A tryptophan on one helix of the target, a bacterial DUF3291 domain-containing protein, lay against CDR-L1 of the starting antibody Fv. All structures and binding outcomes here came from computation, not measurement.

Target: MGRSQLAQINVGTLVAPEGDPGVQPFFDALDRINALAEASPGFVWRLKDDQGPGATYLRPTIDPLFLINMSVWNSVETLRDYVYRSAHSEELARRRDYFLPAKHAHMALWWVPEGHVPTIDEGLARLWHLDRYGLSPQAFTFRKHFAPPPCEDLRDAA

Starting Fv: VH: QVQLVQSGAEVKKPGASVKVSCKASGYTFNYGVLHWVRQAPGQGLEWMGRILLDYDNKKYAPRLQDRVTMTRDTSTSTVYMELSSLRSEDTAVYYCARDTFLGAHYWGQGTTVTVSS VL: DVVMTQSPLSLPVTLGQPASISCKSSQSLYFGYIFEQLNWFQQRPGQSPRRLIYWMKRRSSGVPDRFSGSGSGTDFTLKISRVEAEDVGVYYCMQTLKTPHTFGQGTRLEIK

This is the structural model for those sequences.
Amino acid sequence: MGRSQLAQINVGTLVAPEGDPGVQPFFDALDRINALAEASPGFVWRLKDDQGPGATYLRPTIDPLFLINMSVWNSVETLRDYVYRSAHSEELARRRDYFLPAKHAHMALWWVPEGHVPTIDEGLARLWHLDRYGLSPQAFTFRKHFAPPPCEDLRDAA
Amino acid sequence: QVQLVQSGAEVKKPGASVKVSCKASGYTFNYGVLHWVRQAPGQGLEWMGRILLDYDNKKYAPRLQDRVTMTRDTSTSTVYMELSSLRSEDTAVYYCARDTFLGAHYWGQGTTVTVSS
Amino acid sequence: DVVMTQSPLSLPVTLGQPASISCKSSQSLYFGYIFEQLNWFQQRPGQSPRRLIYWMKRRSSGVPDRFSGSGSGTDFTLKISRVEAEDVGVYYCMQTLKTPHTFGQGTRLEIK
Repeated sequence: MGRSQLAQINVGTLVAPEGDPGVQPFFDALDRINALAEASPGFVWRLKDDQGPGATYLRPTIDPLFLINMSVWNSVETLRDYVYRSAHSEELARRRDYFLPAKHAHMALWWVPEGHVPTIDEGLARLWHLDRYGLSPQAFTFRKHFAPPPCEDLRDAA
Repeated sequence: QVQLVQSGAEVKKPGASVKVSCKASGYTFNYGVLHWVRQAPGQGLEWMGRILLDYDNKKYAPRLQDRVTMTRDTSTSTVYMELSSLRSEDTAVYYCARDTFLGAHYWGQGTTVTVSS
Repeated sequence: DVVMTQSPLSLPVTLGQPASISCKSSQSLYFGYIFEQLNWFQQRPGQSPRRLIYWMKRRSSGVPDRFSGSGSGTDFTLKISRVEAEDVGVYYCMQTLKTPHTFGQGTRLEIK
């Protein structure tokens, strides 16, 4: 019986492409923000492009302004602590400057078996599930937690 | 790999009901969405509805919602589809299909339901 | 309901030739942060359907790379780069953006 870890995805659509002065401060901060996550208690893994510093080089949808961040943490509490107490909160406060208003769910949490590395499609499917069906053990937010299901079920879902 | 096994063929008279089962073999049937799709003889596919496997959340096709009920029994890893007030037009092969998040998509073998006087 | 229209309905193909199947939806299937909510299914003679493509262009696990999906908005295409004997069957597109989910009429692929 393996342990479970918490996966997280958040997404947004930029108001302008990288290089535009209106969004460039967000991109300039990415290295610092990602380094802070990697140094935080409970951090396990984050999505990155082998060629760049983060999700900004991954364009898995038809919308080239759509950005994806994903990470894995050892618990809901450690991720929550990072989000609310770190420099990442500064980026949340400035979301209106860089990103269009969200039309759909823009953040989701779900459980994965220890050592599992989620794919982008996995994360987008969890967002879609949350948007379509609401909070459930399969996809949730900080507003309501769900206990991890047995790891056997998680491995088959991935 | 998960396999979905459905109950056997049924012959019914108009006005009766039929209850088709769909059971996962191998492990606990706790994740994903289970759909029911039917196929009349020589025809295409028709989506009937779906049920979440780990939370009470169901949606039926509006054409059928007065006559279809989907339930699950977590203790036996089984989902049931019941269609009432049968008509000859309900003659079809009925499939269950489990959808997981990443494109794993499993279909049962189908259950032939024949409605005739 | 979203209407899905396939063409052609019958598609005879010589082994090794490419095949192309069109599917059009009565409204856009764009969702916003994933590819269009359009699936492709294959039903071989006497078998249950199986999904080939989801989200318009993603191949399901175990599906050969000779199958590809493309399109945007309301116009979608399934391509088979080189048809093999095992590809005989009926192909359906399906939208999952709106309930009820709806299928195209099917395209019967046959070997000449």

Binder residues are marked VH or VL and numbered sequentially along each chain; unmarked residues are the target's. The template means the best design at that point.

Variant 1 was VL F31Y + VL H101D. The CDR-L1 phenylalanine had rested on H104, W128 and D131, while the CDR-L3 histidine grazed R132. With both in place, the Fv was predicted to bind better, and it became the template. The tyrosine kept those contacts and hydrogen-bonded to D131, and the aspartate formed a salt bridge with R132. Either new polar pairing could have helped.

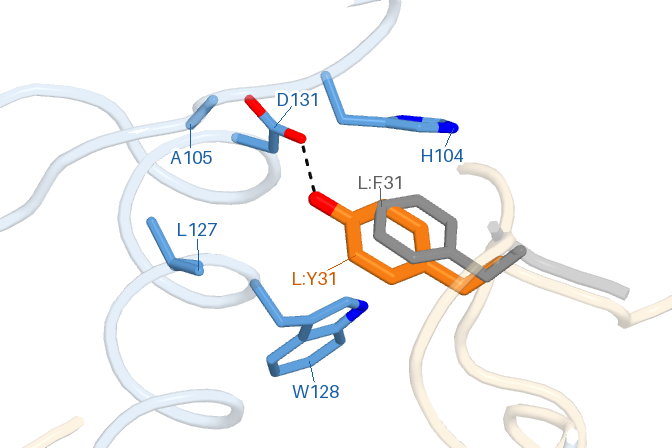
VL F31Y, with the old side chain gray, the new one orange, and target residues including W128 and D131 blue. The close-ups each come from a single predicted structure, whose polar contacts are dashed; some don't hold up in repeat predictions, and the text doesn't count them.

Variant 2 was VH F101I + VL Q37G. The CDR-H3 phenylalanine had touched A125 and R126, and the glutamine W128. The modelled complex appeared about as stable as the template, which stayed. Isoleucine also reached H129 while glycine gave up W128, possibly an even trade.

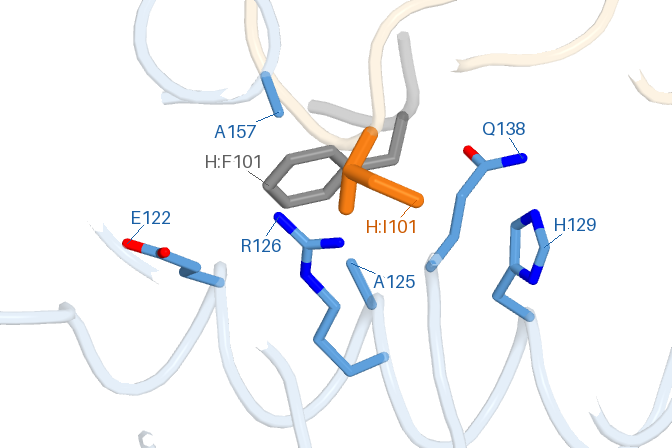
VH F101I beside A125, R126 and H129.

Variant 3 was VH F101I + VL Y33N, this time also removing a tyrosine that brushed T61. Judged against the template, the pair improved predicted binding and was carried forward. Isoleucine gained H129 and a backbone hydrogen bond with A157, and asparagine bonded to D63. The contrast with variant 2 suggested that the accompanying VL replacement mattered.

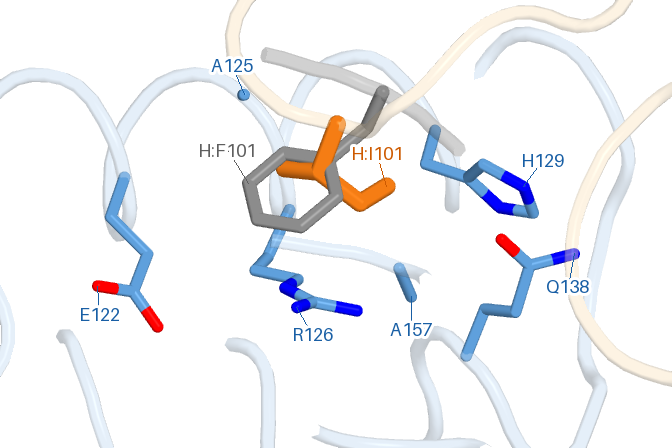
VH F101I with A125, H129 and A157.

Variant 4 was VL N33Y + VL I34K + VL W55Y + VL R58H. Asparagine had bonded to D63, and isoleucine had touched F66 and L124. In CDR-L2, tryptophan had covered D121, L124 and A125, and arginine had paired with D121. Following these replacements, the Fv was predicted to bind far more weakly. VL Y33 reached F66, but lysine found no steady partner, VL Y55 kept only A125, and histidine offered a hydrogen bond instead of a salt bridge. Uncovering hydrophobic L124 probably contributed.

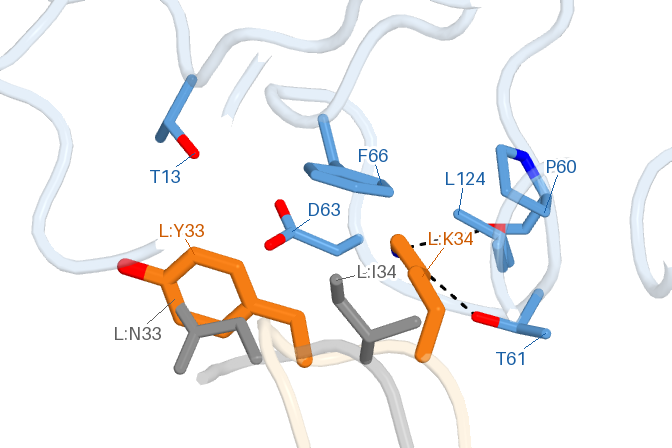
VL N33Y + VL I34K near D63, F66 and L124.

Variant 5 was VH F29K + VH N30K + VL Y31L + VL I34W. Both VH residues had skimmed D153, tyrosine had bonded to D131 and the L127 backbone, and isoleucine had met F66 and L124. This was probably a weaker binder than the template, by prediction. The pose shifted, and although VH K30 paired with D153, leucine held only H104 and tryptophan made glancing contacts. The CDR-L1 losses may have outweighed the new salt bridge.

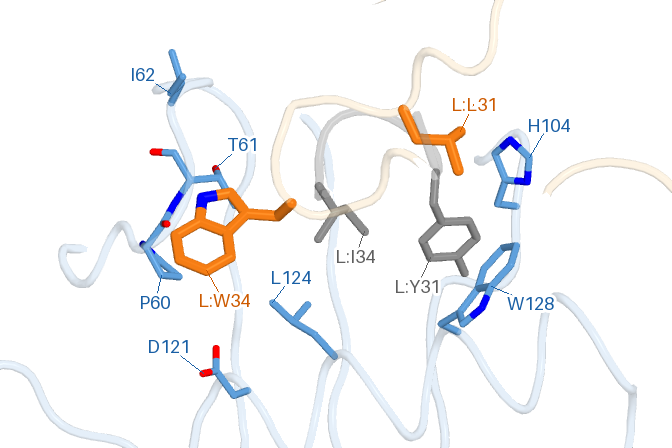
VL I34W + VL Y31L near I62, H104, L124 and W128.

Variant 6 was VH I101L + VL G32R. Isoleucine had contacted A125, R126, H129 and A157, while glycine scarcely reached H104. Predicted binding held roughly steady, so the template stayed. Arginine lay against H104, bonded to the A105 backbone and paired with D131, but leucine lost H129 and A157. The effects may have cancelled.

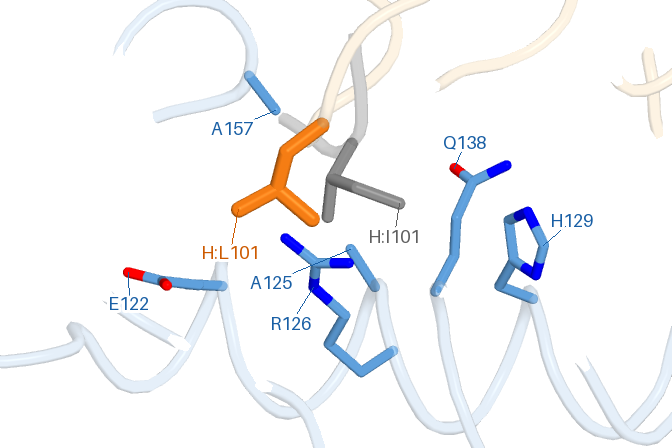
VH I101L beside A125, H129 and A157.

Variant 7 was VL Y31L + VL N33S + VL R58T + VL K98E. The first three positions had bonded to D131, D63 and D121 respectively, and lysine had grazed R132. With these in place, the Fv plausibly bound worse in the model. Those bonds disappeared, a likely cause, and glutamate still only grazed R132.

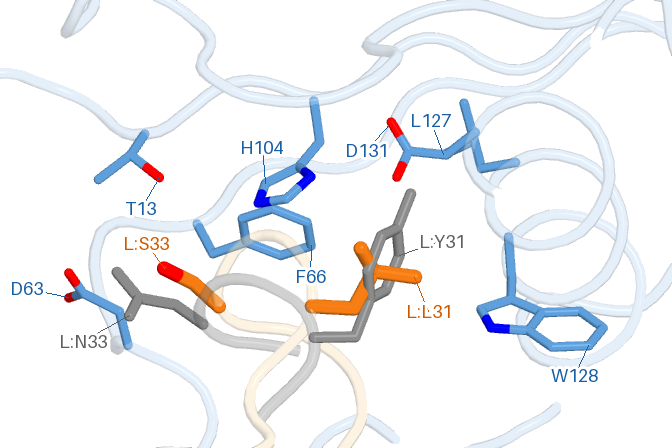
VL Y31L + VL N33S near D63, W128 and D131.

Variant 8 was VH N30T + VH T100L + VL G32R + VL T96A. VH T100 had held A157 and A158, while the others lightly touched D153, H104, and W128 and R132, respectively. The modelled complex appeared more stable and became the template. In a shifted pose, leucine touched D156 and its backbone bonded to H129 and Q138. Arginine repeated its variant 6 contacts, the alanine backbone bonded to R132, and VH T30 brushed P137. VH H35 also gained a hydrogen bond to Y133, so the benefit may have come from reseating the whole interface.

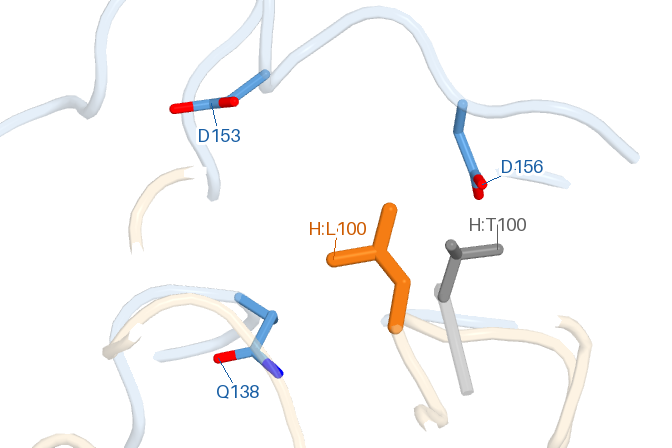
VH T100L near Q138, D153 and D156, with the old binder overlaid on the new pose.

Variant 9 was VL L29V + VL T99Y. Leucine had no steady target contact, and threonine had bonded to R132. Judged against the template, the pair conferred essentially no predicted change and was not kept. Valine stayed uninvolved, while tyrosine lay against R132 and bonded to its side chain and backbone. The contacts did not explain the lack of gain.

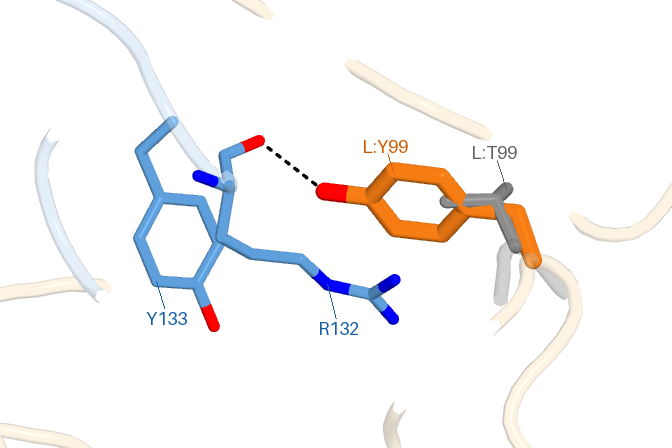
VL T99Y beside R132 and Y133.

Variant 10 was VH Y31I + VL E36D. The CDR-H1 tyrosine had spanned P137, Q138, P149, D153 and L154, whereas glutamate had no steady partner. Following these replacements, the Fv was expected to bind more weakly. Aspartate paired with the target's R59, but isoleucine retained only Q138 and P149, probably lacking the ring's breadth.

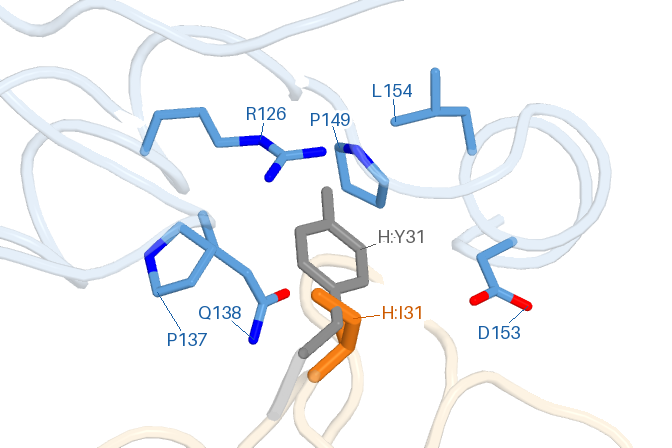
VH Y31I among P137, Q138, P149 and L154.

Variant 11 was VH G26N + VH T28N + VL N33I + VL T99E. The threonines had bonded to D153 and R132 respectively; glycine had skimmed D153, and asparagine I62. The prediction made this a probably weaker binder. Glutamate formed a salt bridge with R132 and VH N28 reached P150, but the other two made little contact. Losing the side-chain bond to D153, and the VH H35 bond to Y133, may have cost more.

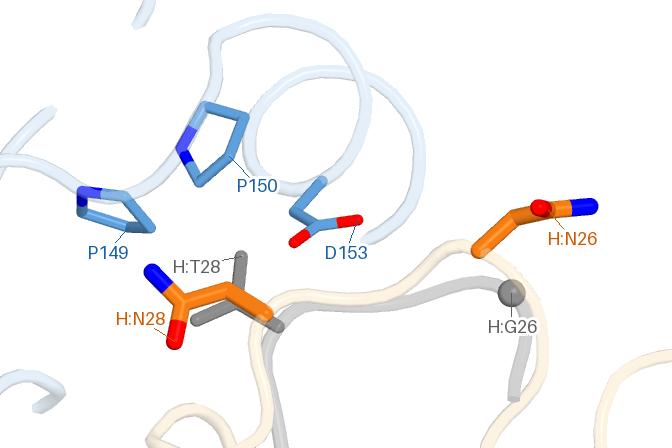
VH T28N + VH G26N near P149, P150 and D153.

Variant 12 was VH G32N + VL W55N. Glycine had brushed Q138, and tryptophan had covered D121, L124 and A125. Computed binding deteriorated versus the template. VH N32 bonded to Q138, but VL N55 touched the target's Y57 instead of the helix. A small amide was presumably poor cover for that largely nonpolar patch.

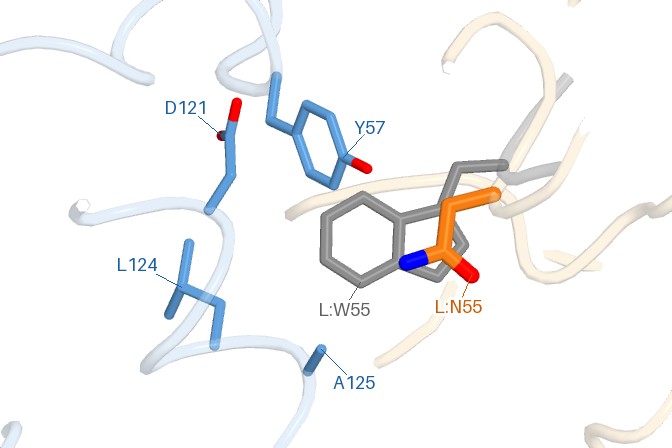
VL W55N with Y57, D121, L124 and A125.

Variant 13 was VH Y31Q + VL R32T. Tyrosine had occupied the patch around P137 and P149, and arginine had engaged H104, A105 and D131. With both in place, the modelled Fv plausibly bound worse. The pose moved, leaving glutamine on A157 and threonine on H104. Lost ring packing and lost charge pairing were both credible causes.

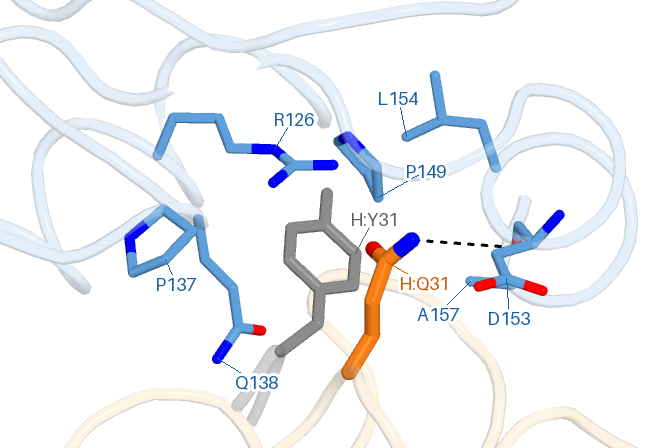
VH Y31Q near P137, P149 and A157.

Variant 14 was VH Y27T + VL R32E, replacing a tyrosine that grazed D153 and the arginine paired with D131. The computed complex appeared less stable than the template. In a shifted pose, threonine bonded to E152 and D156, and glutamate to the H104 backbone. The salt bridge was gone, and an acid near D131 was probably unfavorable.

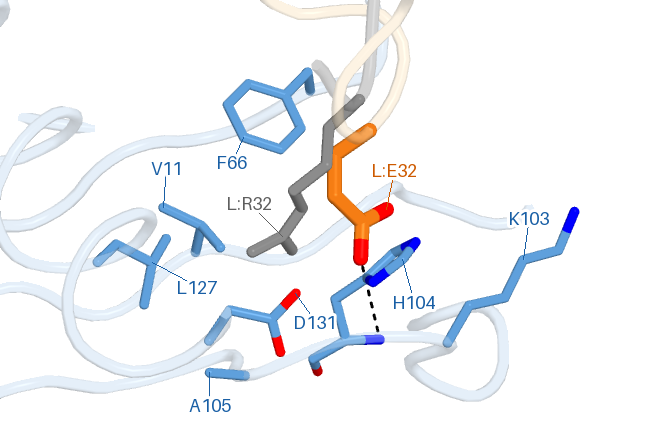
VL R32E beside H104, A105 and D131.

Variant 15 was VH T30N + VH Y55W + VL Y31I + VL T99E. In order, the old residues had brushed P137, bonded to the L135 backbone, bonded to L127, W128 and D131, and bonded to R132. Judged against the template, the set diminished predicted binding. The pose shifted, with asparagine skimming D153, tryptophan spreading over S136, P137, K144 and F146, and glutamate pairing with R132. Isoleucine kept only W128 packing, again suggesting that the VL Y31 hydroxyl mattered.

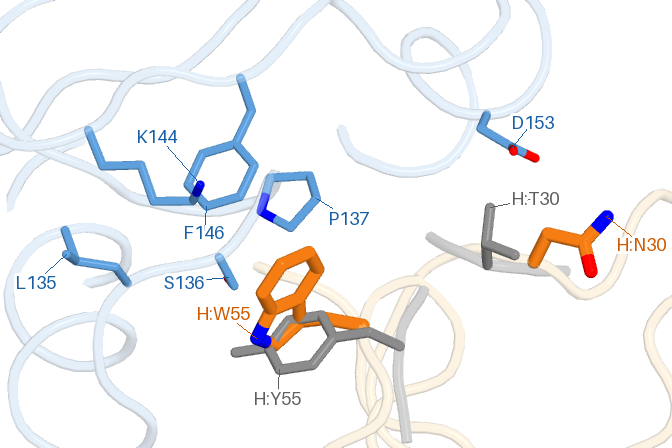
VH Y55W + VH T30N near L135, F146 and D153, with the old binder overlaid on the new pose.

Variant 16 was VH D99K + VH L100F + VL E36D + VL D101R. The aspartates had engaged Y133 and R132 respectively, leucine had held H129, Q138 and D156, and glutamate had no steady contact. Following these replacements, predicted binding was far weaker. The pose moved, phenylalanine kept only D156, and the others made little or no contact. Two acid-to-base reversals near positively charged R132 were a likely cause.

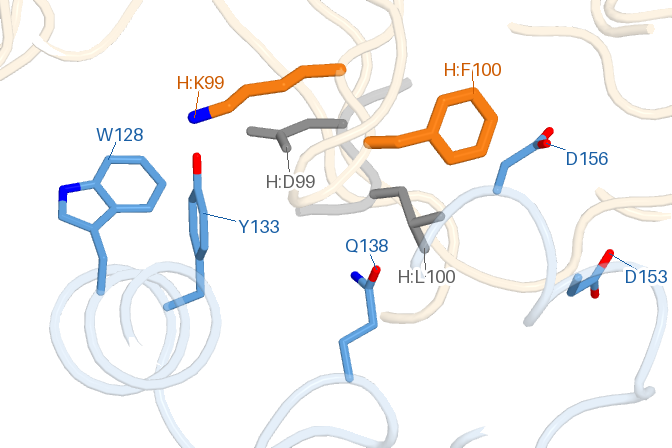
VH L100F + VH D99K near Y133, Q138 and D156.

Variant 17 was VH T30Y + VH G32K + VH I101L + VH L102I. Isoleucine had rested on A125, R126, H129 and Q138, while the others made only glancing contacts. This was probably a weaker binder in the model. VH I102 gained D121 and A125, but VH L101 lost H129 and Q138, and tyrosine and lysine hardly engaged. Since variant 6 had tolerated VH I101L, the bulkier CDR-H1 may have shared the blame.

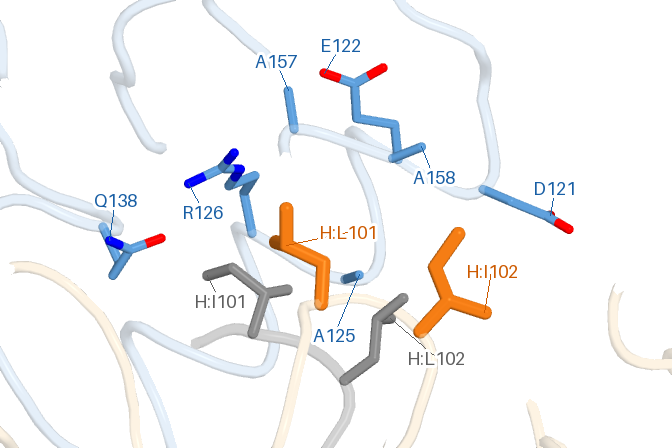
VH I101L + VH L102I near D121, A125 and Q138.

The best design was variant 8, predicted to bind far better than the start. It carried VH N30T + VH T100L + VH F101I and VL F31Y + VL G32R + VL Y33N + VL T96A + VL H101D.

Final Fv: VH: QVQLVQSGAEVKKPGASVKVSCKASGYTFTYGVLHWVRQAPGQGLEWMGRILLDYDNKKYAPRLQDRVTMTRDTSTSTVYMELSSLRSEDTAVYYCARDLILGAHYWGQGTTVTVSS VL: DVVMTQSPLSLPVTLGQPASISCKSSQSLYYRNIFEQLNWFQQRPGQSPRRLIYWMKRRSSGVPDRFSGSGSGTDFTLKISRVEAEDVGVYYCMQALKTPDTFGQGTRLEIK

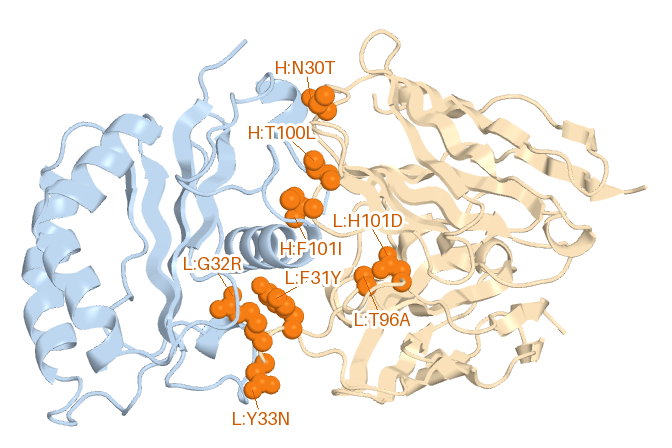
The final complex, with the target pale blue, the binder pale orange and side chains changed from the start as orange spheres.

Because replacements always came in groups, the preferences at single positions remained inferences. The predictions favored tyrosine at VL 31 to cover W128 and bond to D131, along with complementary charges on the helix: VL R58 for D121, VL R32 for D131 and VL D101 for R132. They favored hydrophobic cover from VL I34, VL W55 and VH I101 across F66, L124 and A125, a broad ring at VH 31 by P137 and P149, and hydrogen bonds from VH H35 and VH D99 to Y133 and from VH T28 to D153. They disfavored reversing the charges near D131 and R132, swapping either position 31 tyrosine for a nonaromatic residue, and shrinking VL W55, even when new contacts formed elsewhere.